The surface covered by this nanobody spans a helix, a neighboring strand and the C-terminal tail of a DUF6894 domain-containing protein from Rhizobium radiobacter. All structures and binding outcomes described here are computer predictions, not measurements.

Target sequence: MPRYFFHVRDAEGLSVDTEGAMLSDDERACIEAVQAAREMLAEKILKNEVVDGAEFEVVRGDGVLVAKIPLKSVVRFE

Starting nanobody, numbered sequentially rather than by an antibody scheme: QVQLQESGGGLVQAGGSLRLSCAVSGSFAFLLYLDWYRQAPGKQRELVASLDVLGETEYADSVKGRFTITRDNAKNTVYLQMNSLKPEDTAVYYCHADSIWLYEDEDEAEYWGQGTQVTVSS

In the starting complex, binder F30, L32 and V53 lie against the target helix at E27, C30, I31 and V34, and binder I100 rests on target I69. Binder D52 forms a salt bridge with target R38, while D35 and D98 pair with target R76. Mutations always refer to the binder, and each design is compared with its parent, the best design up to that point.

The first design carries Y103V, at a CDR3 tyrosine that only grazes target V64, L65 and V66. Predicted binding is essentially unchanged, and the parent is retained. The valine still brushes L65 and V66, suggesting that the ring contributes little in this pose.

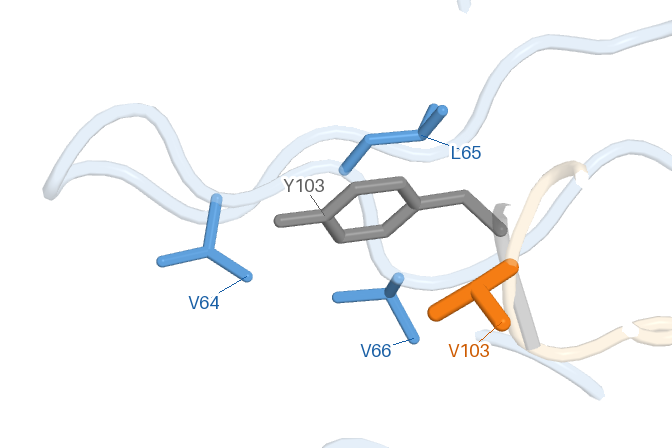
Y103V beside target V64, L65 and V66, with the old side chain in gray, the new one in orange and target residues in blue. In every panel, a dashed line is a polar contact in that particular model; some don't hold up in repeat predictions, and the text doesn't count them.

D35N/Y103I alters the same tyrosine and the CDR1 aspartate paired with target R76. The combination is computed to be unfavorable. N35 holds R76 through a hydrogen bond in place of the salt bridge, and I103 lightly contacts target K68. Loss of the charge pair is a plausible cause, although the mutations are not separated.

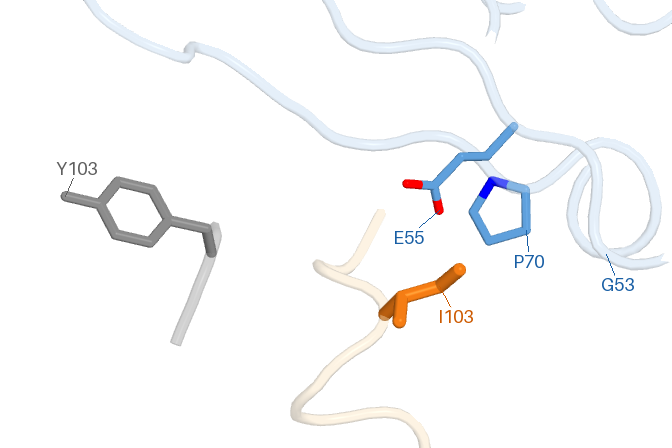
Y103I with target G53, E55 and P70, with the old binder superimposed on the new pose.

F30L/Y33S/Y103N replaces three aromatic residues. In the parent, F30 covers target E27, C30 and I31, while Y33 lies against target R76 and hydrogen-bonds to R38 and the V74 backbone. Predicted binding is greatly reduced. The binder cannot be placed reliably, so its new contacts are unknown, but shrinking both CDR1 rings probably removes substantial packing surface.

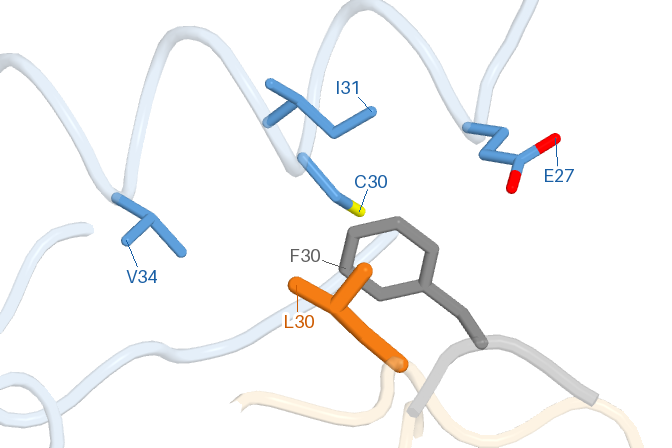
F30L with target E27, C30, I31 and V34.

S50Q/Y103F lengthens a CDR2 serine at the fringe of target R76 and removes the hydroxyl from the loosely engaged Y103. This design is predicted to destabilize the complex, and its binding mode is uncertain. Glutamine might crowd the arginine, though no contacts are available to support that reading.

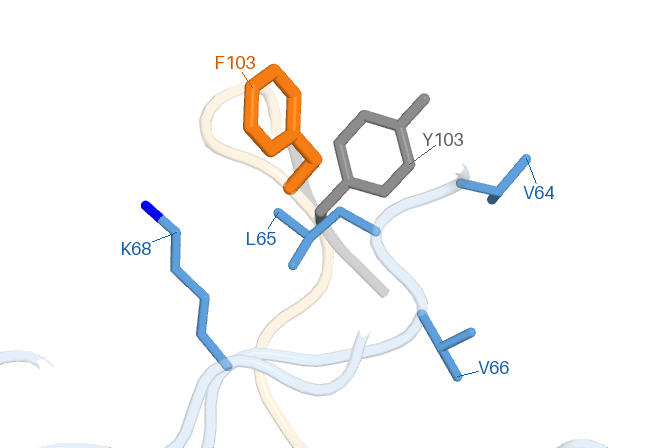
Y103F with target V64, L65, V66 and K68.

Y33D/D35W changes two partners of target R76, the tyrosine lying against it and the aspartate pairing with its charge. The result is computed to be strongly unfavorable, and no dependable pose emerges. An acid at 33 apparently cannot make up for losing the ring while a bulky, neutral tryptophan replaces the neighboring charge.

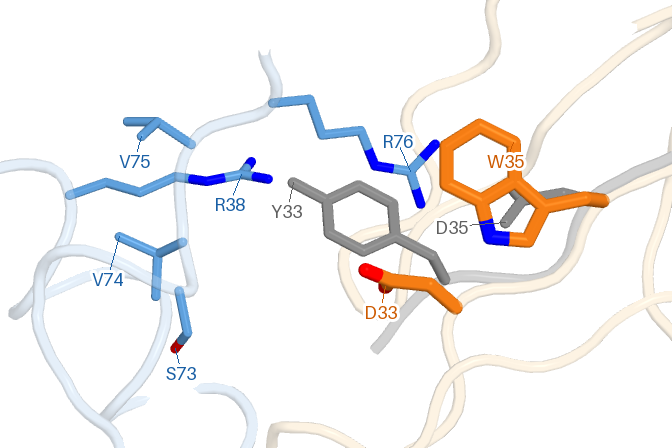
Y33D/D35W with target R38, S73, V74, V75 and R76.

D35E/L54V/Y103W extends the acid facing target R76, shortens a CDR2 leucine that skims target I31 and R38, and enlarges the ring near target L65. Predicted binding is reduced. E35 keeps the salt bridge, V54 meets target Q35 and W103 grazes L65, but binder Y33 loses its hydrogen bond to the V74 backbone. The longer acid may shift CDR1, although either accompanying mutation could be responsible.

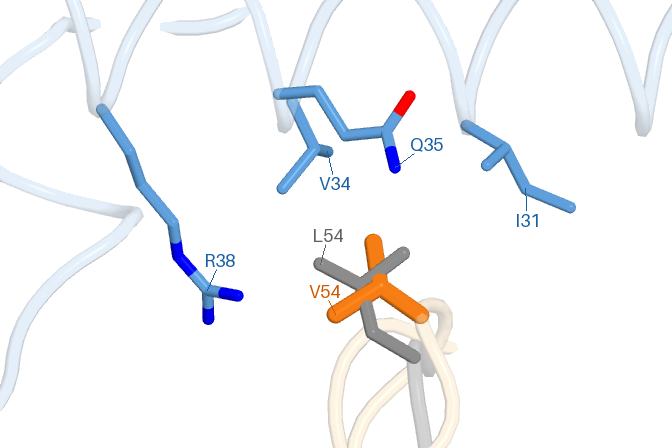
L54V with target I31, V34, Q35 and R38.

S50N/D52L/Y103F combines changes at the lightly engaged S50 and Y103 with replacement of the CDR2 aspartate that pairs with target R38. A large destabilization of the complex is predicted, leaving the binder's position unresolved. Leucine cannot balance an arginine's charge, which makes D52L a likely contributor.

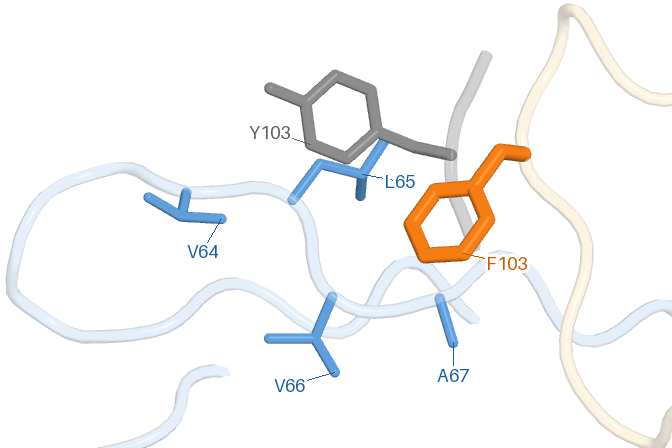
Y103F with target V64, L65, V66 and A67, with the variant superimposed on the earlier design's pose.

Y33R/D35V/S50K changes the tyrosine, aspartate and serine that surround target R76. Predicted binding is sharply reduced, and there is no trustworthy pose to inspect. Adding two basic side chains and removing an acid would be expected to repel a surface presenting R38 and R76. The starting sequence remains the parent.

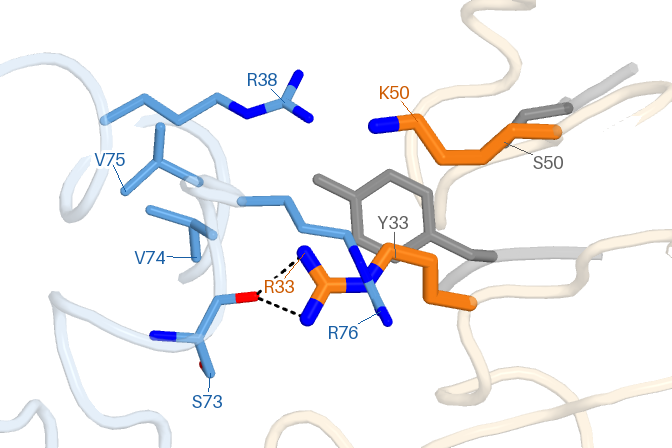
Y33R and S50K with target R38, S73, V74, V75 and R76.

Y33F/E108P removes the hydroxyl from the tyrosine that hydrogen-bonds to target R38 and V74, and substitutes proline for a CDR3 glutamate with no persistent target contact. The pair is computed to be strongly favorable and becomes the parent. F33 gives up the hydrogen bonds and packs against V74 and R76. Binder L32 also reaches V74, and W101 gains target L65 and A67. Position 33 thus appears to need the ring more than the hydroxyl. P108 has no stable contact here but may stiffen CDR3, so the gain cannot be assigned to either mutation alone.

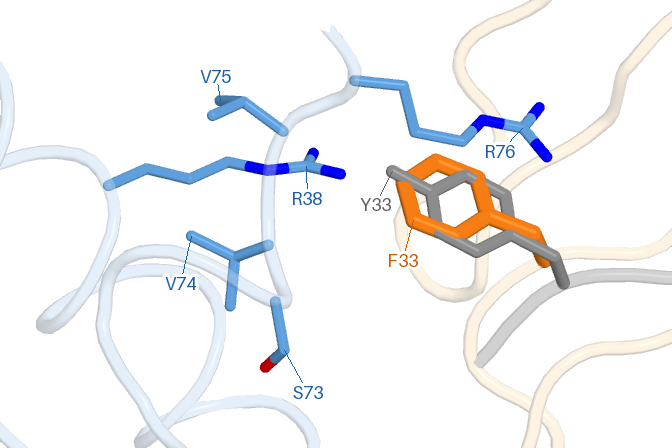
Y33F with target R38, S73, V74, V75 and R76.

L31H changes a CDR1 leucine that makes no lasting contact with the target. Predicted binding is improved, and the mutation is carried forward. The histidine also stays clear of the target, but the interface rearranges. Binder D105 forms a salt bridge with target K68, L32 moves from target V34 and V74 to S73, and W101 leaves target L65. The benefit is presumably indirect, perhaps arising from the conformation of CDR1.

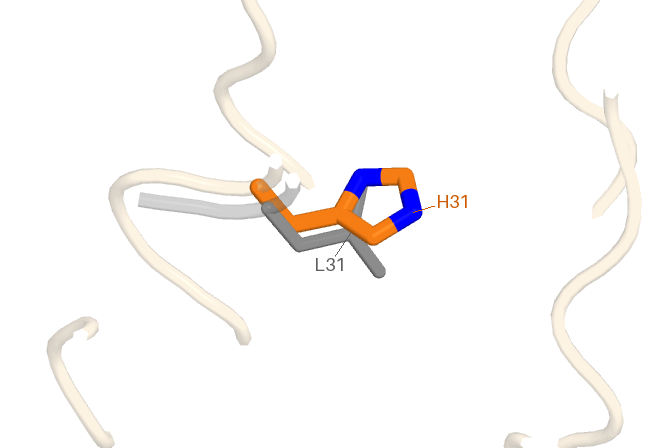
L31H, with no target residue near enough to be drawn.

V53A/S99I/E104T trims a CDR2 valine lying against target I31 and V34 and changes two CDR3 residues that lack stable target contacts. This design is predicted to stabilize the complex and becomes the parent. A53 only skims I31, but binder L54 now packs against I31 and V34, and L32 regains V34. I99 remains off the target and T104 brushes target L65. Binder F33 loses a contact with target V75, and the D105 salt bridge disappears. The smaller alanine may let its neighbors settle onto the helix, though the CDR3 mutations could also contribute.

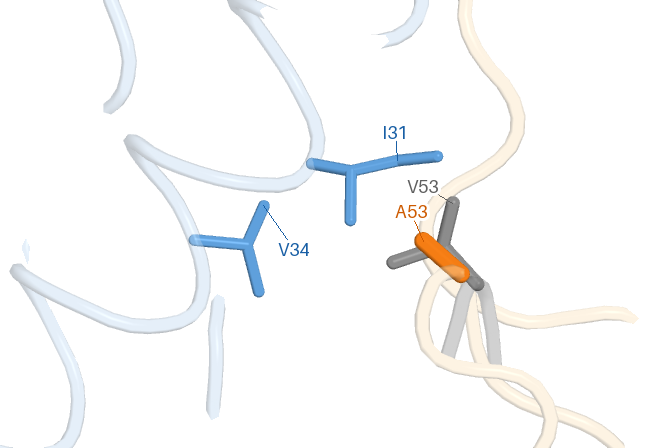
V53A with target I31 and V34.

D52Y/Y103R replaces the partner of target R38 and a tyrosine that is well engaged in the current parent. Y103 now packs against target D26, V64 and V66, hydrogen-bonds to D26 and makes a backbone hydrogen bond with V66. The design is computed to be highly unfavorable. Y52 only grazes target R38 and R76. R103 keeps the backbone bond and pairs with D26, but sits near the like charge of target R60. Binder D98 loses its salt bridge to R76, and L32 and L102 lose target V34 and V66, respectively. The new charge pair and some added packing elsewhere apparently cannot offset these losses.

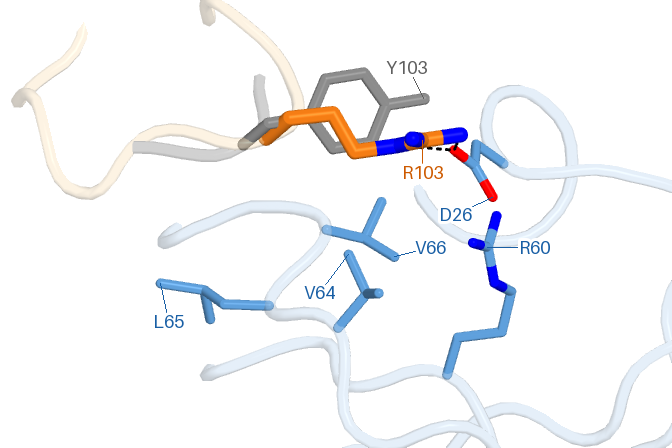
Y103R with target D26, R60, V64, L65 and V66.

F28S/D105E/A109E lengthens a CDR3 aspartate in slight contact with target K68 and changes two residues, in CDR1 and CDR3, with no regular target partner. Predicted binding is about the same, so the parent stands. E105 lies against target L65 and K68, while S28 and E109 remain unengaged. Binder F33 gains target V75 as L32 loses V34, and these small shifts may cancel.

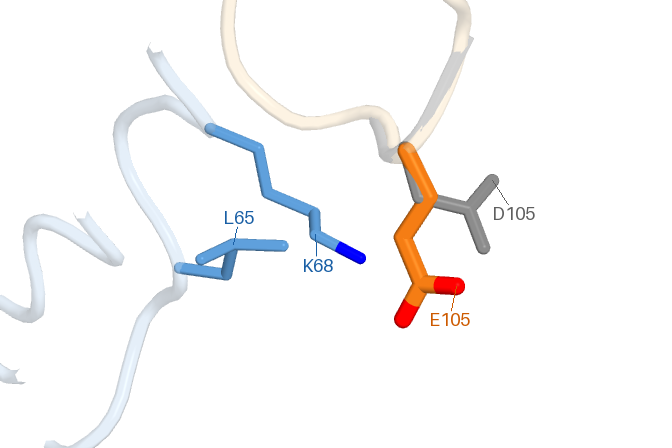
D105E with target L65 and K68.

F30Y/F33V/P108L alters three packing residues. F30 covers target E27, C30, I31 and V34, F33 lies against target V74 and R76, and P108 now rests on target P70. The complex is predicted to be severely destabilized. Y30 retains only C30, V33 just reaches R76, and L108 grazes target S73. Binder Y37 gains a hydrogen bond to R76 and L54 shifts from I31 to target R38, but D98 loses its salt bridge and L32 leaves V34. Poorer packing at all three mutated sites is the likely cause.

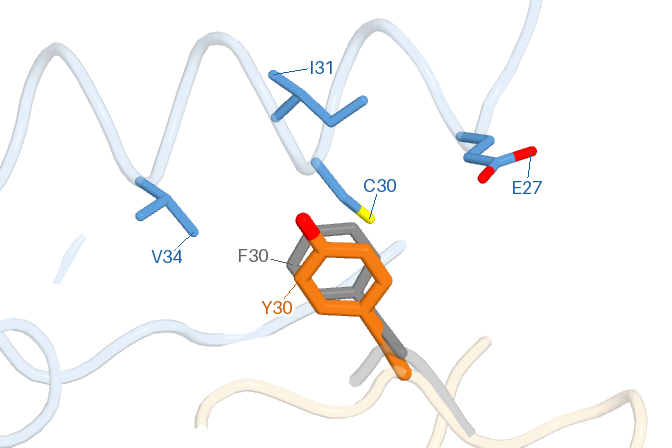
F30Y with target E27, C30, I31 and V34.

L54F/D98N/I100T changes the leucine on target I31, V34 and Q35, a CDR3 aspartate paired with target R76, and an isoleucine that skims target A67 through P70 and S73. Predicted binding is much reduced. F54 keeps I31 and V34 and exchanges Q35 for target R38. N98 makes only marginal contact with R76, T100 disengages, and binder L32 loses S73. As with D35N, neutralizing a partner of R76 is a plausible cause, but it is not tested alone.

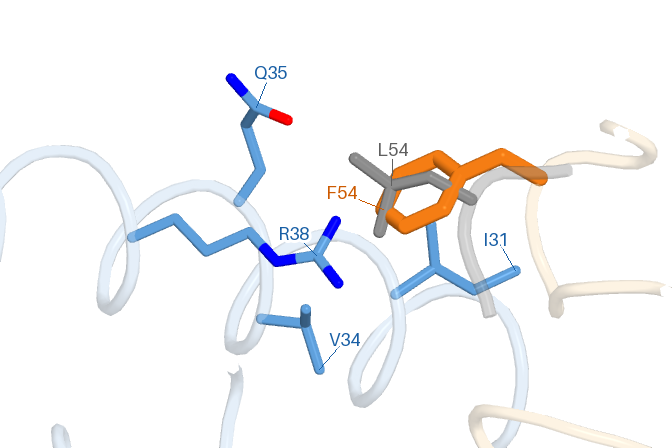
L54F with target I31, V34, Q35 and R38.

L32D places an acid at the CDR1 leucine that packs against target V34, S73 and V74. The mutation is computed to be unfavorable. D32 is left in only faint contact with those residues. This single change suggests that the patch needs a nonpolar partner, since two valines offer a carboxylate little to replace the water it would shed.

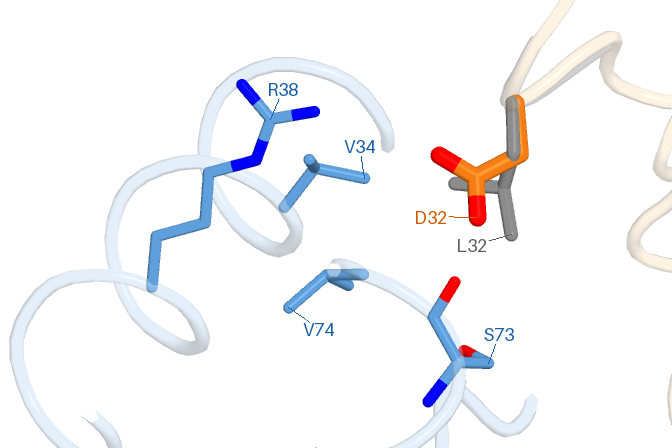
L32D with target V34, R38, S73 and V74.

The best design overall is the one produced by V53A/S99I/E104T, which also inherits Y33F/E108P and L31H. Its predicted binding is greatly improved over the start, and its interface is modelled with confidence.

Final sequence: QVQLQESGGGLVQAGGSLRLSCAVSGSFAFHLFLDWYRQAPGKQRELVASLDALGETEYADSVKGRFTITRDNAKNTVYLQMNSLKPEDTAVYYCHADIIWLYTDEDPAEYWGQGTQVTVSS

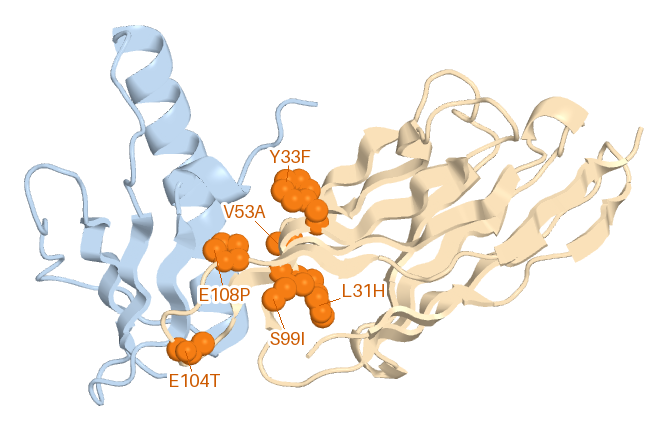
The final complex, with the target in pale blue, the binder in pale orange and side chains that differ from the start as orange spheres.

The predictions favor a binder that combines nonpolar packing with acids directed at the target's arginines. Binder F30 and L54 cover the helix around target I31 and V34, with a small residue at 53, and L32 spans target V34, S73 and V74. Position 33 suits an aromatic ring against target V74 and R76, with phenylalanine in the best design. Binder D52 pairs with target R38, while D35 and D98 pair with R76, supported by a hydrogen bond from S50. In CDR3, L102 packs against target V66, Y103 engages D26, V64 and V66, and P108 rests on P70. Histidine is favored over leucine at binder position 31, despite lying outside the interface.

The predictions argue against an acid at binder position 32. With less certainty, because these mutations occur only in combination, they also disfavor losing the rings at 30 and 33, replacing the aspartates at 35, 52 and 98, enlarging S50, or placing positive charge near target R38, R60 and R76.